Nanobody variants against an Abi-like protein

The target is an Abi-like protein from Pseudomonadota.

Target sequence: MILIFQMMPMNWSDLEKHFSSARLSRYRASCAGDEVKAATAYVNNMLLAEAMMPMLSVLEIALKNGIHRRLSALYHRADWWEAWASDQAFAWQSREVASAKNKLQRRSEAATTDKIVAELAFGFWSSLFNGSFQTVLWKDLRLVFPRCPKHQRKRQTISSALNLIRNLRNRVFHHEQLLWLTPSLLDLHMKGTEVIGWLDPQLVPWLAQYDRLPATWAISQGYGFG

Starting nanobody, numbered sequentially rather than by an antibody scheme: QVQLVESGGGVVQPGRSLRLSCAASGFTGDVFYMGWYRQAPGKQRELVASILVIVGGKNYADSVKGRFTISRDNSKNTMYLQMNSLKPEDTAVYYCATILKGRGRFKLYWGQGTQVTVSS

All structures here are predicted, and every change in binding is computed from them rather than measured.

The first candidate carries L52V in CDR2 and ranks about level with the starting design, which remains the reference. L52 rests against target A208 and P214, whereas the shorter valine makes no consistent contact, and binder F32 also loses touch with target M190. The contacts do not explain why these losses cost so little.

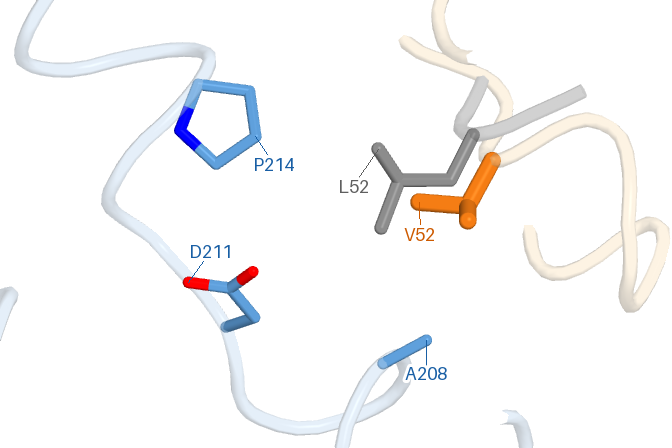
L52V near target A208, D211 and P214, with the old side chain in gray, the new one in orange and target residues in blue. In every panel, a dashed line is a polar contact in that particular model; the description keeps to bonds found in a majority of the models.

With L108W in CDR3, predicted binding is far weaker. The leucine lies against A218 and Q221 on a target helix, but with tryptophan the nanobody cannot be placed reliably on the target. The indole may be too bulky for this spot, and L108 stays.

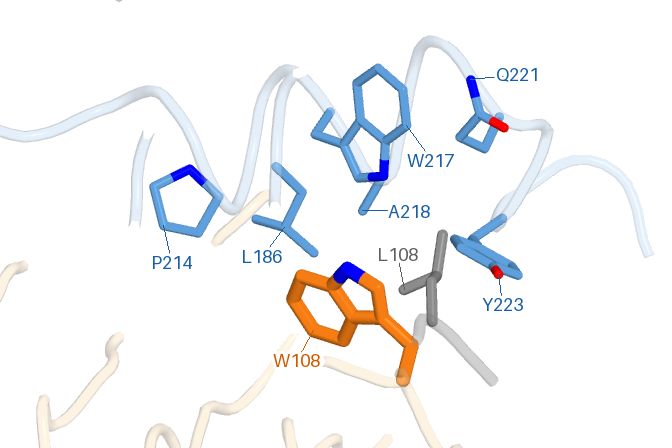
L108W with target L186, P214, W217, A218, Q221 and Y223.

F32Y, in CDR1, is predicted to improve binding and becomes the reference. Tyrosine meets target M190 and P214 just as phenylalanine does, while binder L52 loses its contact with P214. The added hydroxyl may suit a partly exposed position, but it gains no hydrogen bond to the target, so the contacts leave the improvement unexplained.

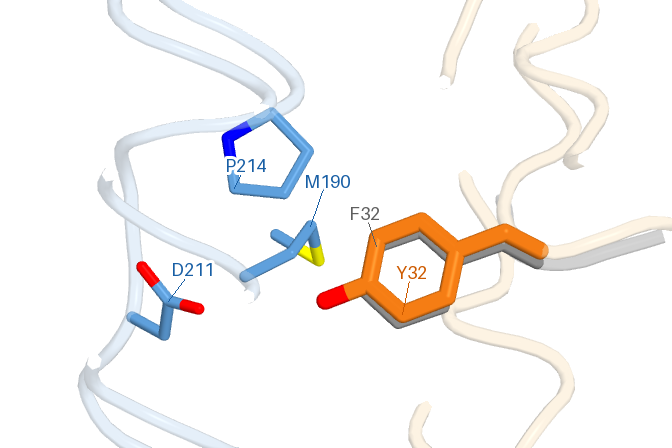
F32Y beside target M190, D211 and P214.

L52F in CDR2 gives a predicted loss and is set aside. The leucine now reaches only target A208, and phenylalanine extends to D211 and P214 as well. Elsewhere, however, binder Y37 loses its hydrogen bond to the backbone of target A215, and binder V55 and W110 lose target A208 and G222, respectively. Fitting the ring into this design seems to disturb the rest of the interface.

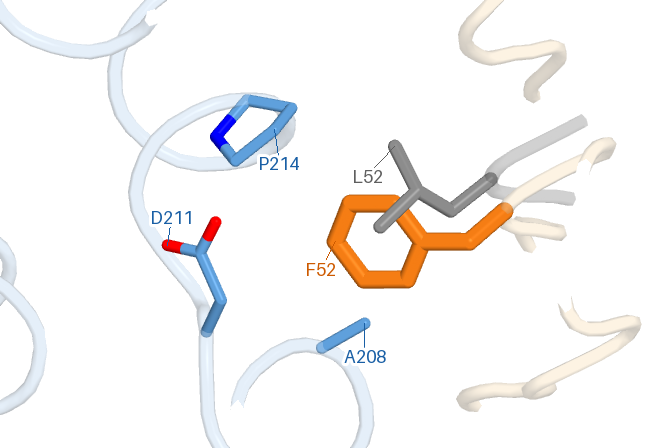
L52F beside target A208, D211 and P214.

The Y32V candidate, altered in CDR1, is a far poorer predicted binder. The tyrosine ring spans target M190 and P214, and without it no dependable binding arrangement emerges. A short, branched valine probably cannot cover these two nonpolar side chains.

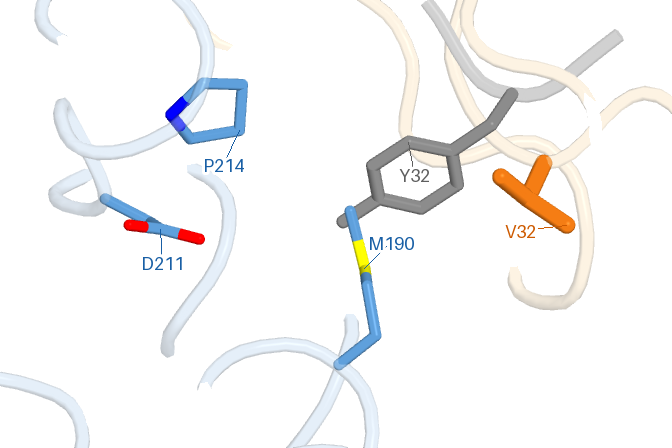
Y32V with target M190, D211 and P214.

I99N in CDR3 ranks far worse than the reference. Isoleucine sits against target L186 and P214, while the asparagine variant has no trustworthy placement on the target. A plausible reason is that a polar amide gives up water here without finding hydrogen-bond partners on those hydrocarbon side chains.

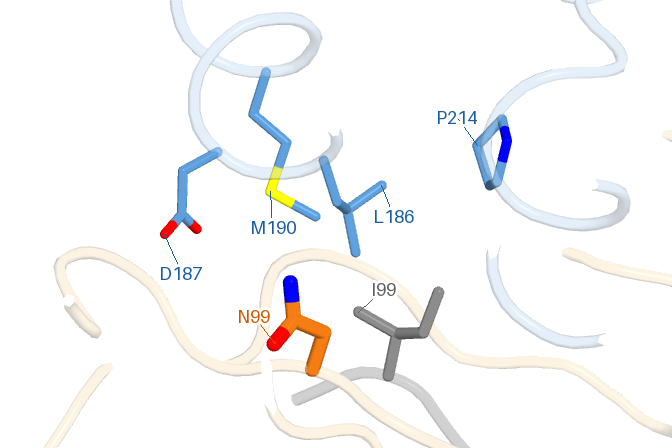
I99N with target L186, D187, M190 and P214.

Back in CDR1, Y32K brings a large predicted loss. Lysine only grazes target M190 and lacks the tyrosine's contact with P214. It has length, but a flexible chain with a charged tip is probably a poor substitute for a flat ring on this nonpolar patch.

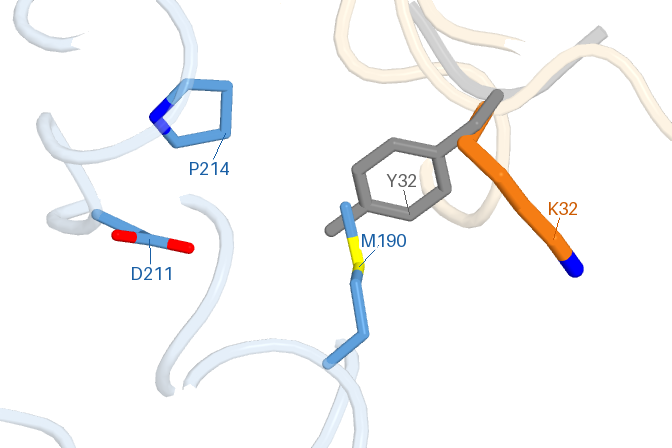
Y32K near target M190, D211 and P214.

Y32L is predicted to impair binding, so the reference keeps Y32. Leucine holds on to target M190 but not P214, and the loss is smaller than with valine or lysine. Together these variants suggest that a sizeable hydrophobic side chain does part of the job at this position and an aromatic ring does it better.

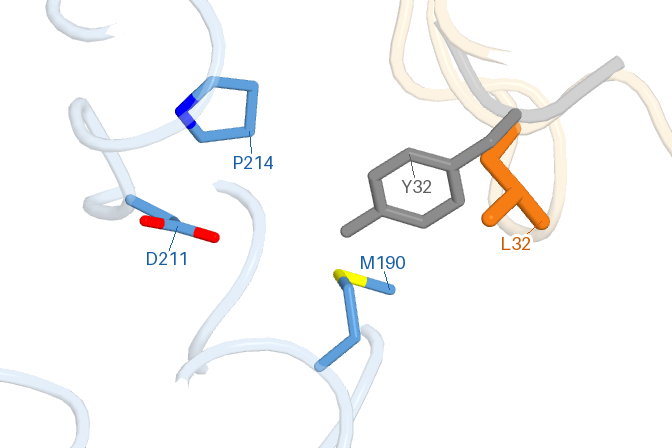
Y32L alongside target M190, D211 and P214.

Predicted binding is stronger with F106S in CDR3, and the mutation is carried forward. Phenylalanine lies against target L186 and M190 and has a backbone hydrogen bond to D187. Serine keeps that bond and the L186 contact, and adds a side-chain hydrogen bond to D187. The wider interface shifts too: binder L47 gains target A215 and binder K101 gains M190, while binder Q44 parts from target Y223 and binder I99 from P214. A small hydroxyl is a good partner for a carboxylate and may account for the gain, although the rearrangement could contribute.

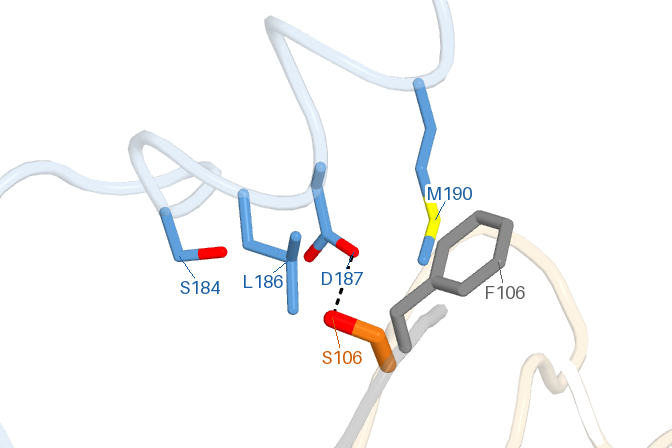
F106S with target S184, L186, D187 and M190.

G57V in CDR2 makes a better predicted binder and joins the reference. Glycine, lacking a side chain, has no lasting contact with the target. Valine settles against P205, A208 and Q209 along a target helix, so the likely benefit is a compact nonpolar group covering more of that surface.

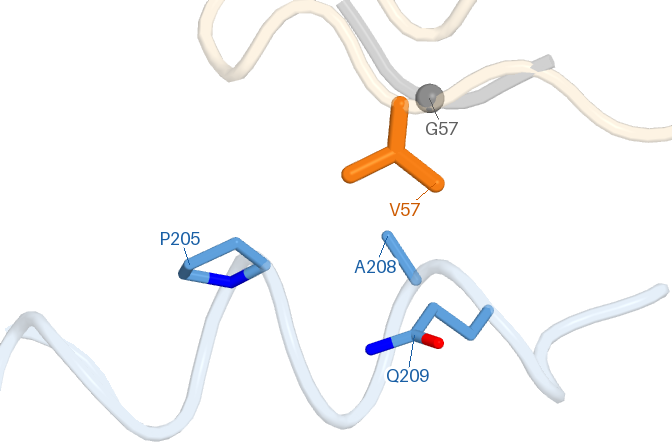
G57V beside target P205, A208 and Q209.

The candidate with S106E in CDR3 ranks worse, and serine stays. In the current reference, S106 hydrogen-bonds to target D187 through both backbone and side chain, and it touches M190. Glutamate maintains none of these contacts. Its negative charge is probably repelled by D187, and its carboxylate cannot donate a hydrogen bond as the hydroxyl does.

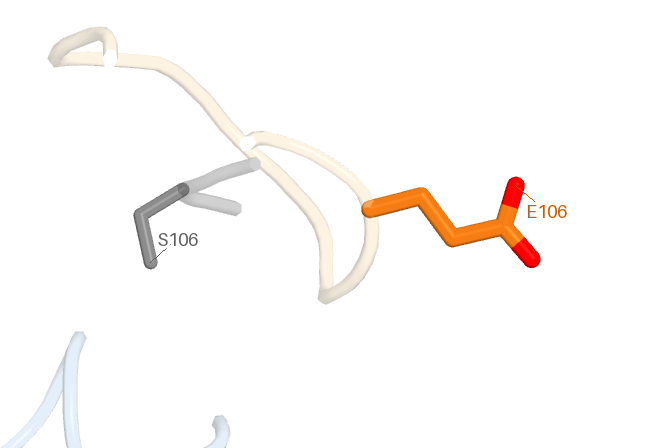
S106E, with the old binder overlaid on the new pose and no target residue near enough to draw.

I99Y in CDR3 is predicted to impair binding greatly. Isoleucine at this stage contacts only target L186. Tyrosine adds P214 and W217 and hydrogen-bonds to the target backbone at P214 and A218, while binder Y33 loses target A215. The richer contacts do not explain the result, though the large ring may be crowded. Since asparagine also fares badly, the position appears to prefer a moderately sized aliphatic residue, and I99 is retained.

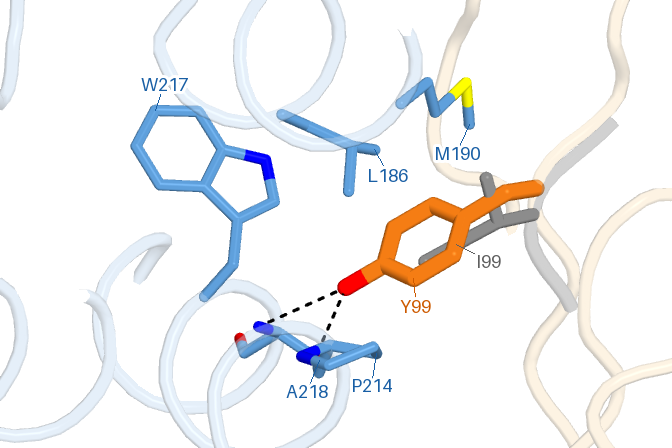
I99Y among target L186, M190, P214, W217 and A218.

With V57R in CDR2, predicted binding is weaker. Arginine touches target Q209 and hydrogen-bonds to its backbone, but gives up the valine's contacts with P205 and A208. Binder V55, I99 and S106 regain target A208, P214 and L186, respectively, and binder L47 loses A215. Close nonpolar contact with the helix seems to be worth more than these exchanges, and the reference keeps V57.

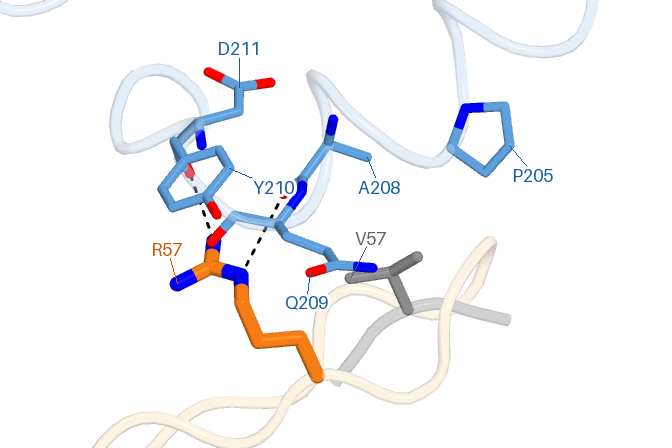
V57R with target P205, A208, Q209, Y210 and D211.

L52F in CDR2, applied to the current reference, gives a predicted gain and is kept. Here leucine only brushes target A208, whereas phenylalanine lies against A208, D211 and P214. The ring has the same partners as in the earlier L52F candidate, but this time nothing is lost elsewhere, and binder I99 and S106 recover target P214 and L186, respectively. The two backgrounds differ by G57V+F106S, which may seat the nanobody so that the ring fits. No candidate separates the roles of those two mutations in the reversal.

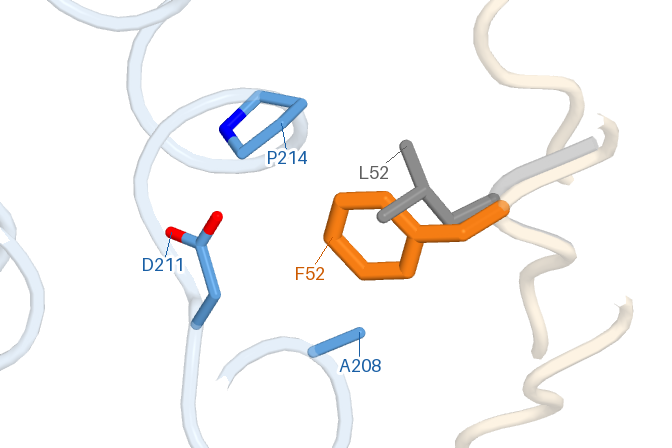
L52F near target A208, D211 and P214.

The best design overall is F32Y+L52F+G57V+F106S. It is a far better predicted binder than the start, and its interface is modelled with confidence.

Final sequence: QVQLVESGGGVVQPGRSLRLSCAASGFTGDVYYMGWYRQAPGKQRELVASIFVIVGVKNYADSVKGRFTISRDNSKNTMYLQMNSLKPEDTAVYYCATILKGRGRSKLYWGQGTQVTVSS

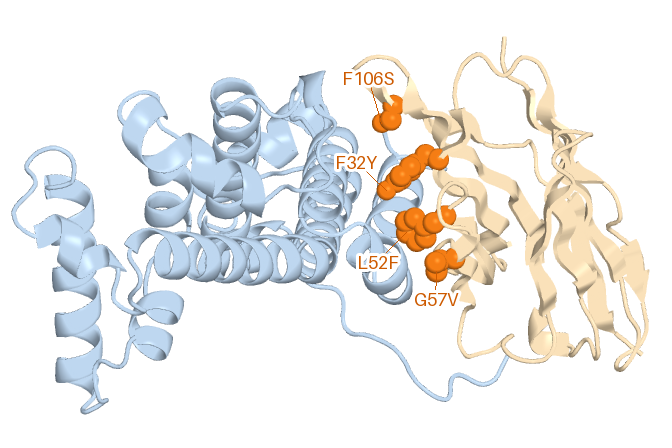
The whole final complex, with the target in pale blue, the binder in pale orange and the side chains of F32Y+L52F+G57V+F106S as orange spheres.

The predictions favor a binder that covers the target's largely nonpolar helical surface, from L186 and M190 to P205, A208, P214, A215 and A218, with side chains of well-matched size. At binder position 32 they favor an aromatic ring against target M190, with tyrosine the best of those tried. Position 57 does best with a compact hydrophobic valine, and position 106 with a small hydrogen-bond donor facing target D187. Positions 99 and 108 favor their aliphatic isoleucine and leucine. Phenylalanine at 52 helps in the design that already has V57 and S106, but hurts in the one without them. Around these positions, binder Y33 and framework residues Y37, L47 and W110 line the target helix from P214 to I219, and binder N59 hydrogen-bonds to the backbone of target A208, although no mutation tests their importance.

The predictions disfavor valine, leucine or lysine in place of the ring at 32, arginine at 57, a polar amide or large aromatic at 99, a negative charge at 106 and tryptophan at 108. They reward side chains that fit together with the rest of the interface, and extra contacts at a single position are no guarantee of stronger predicted binding.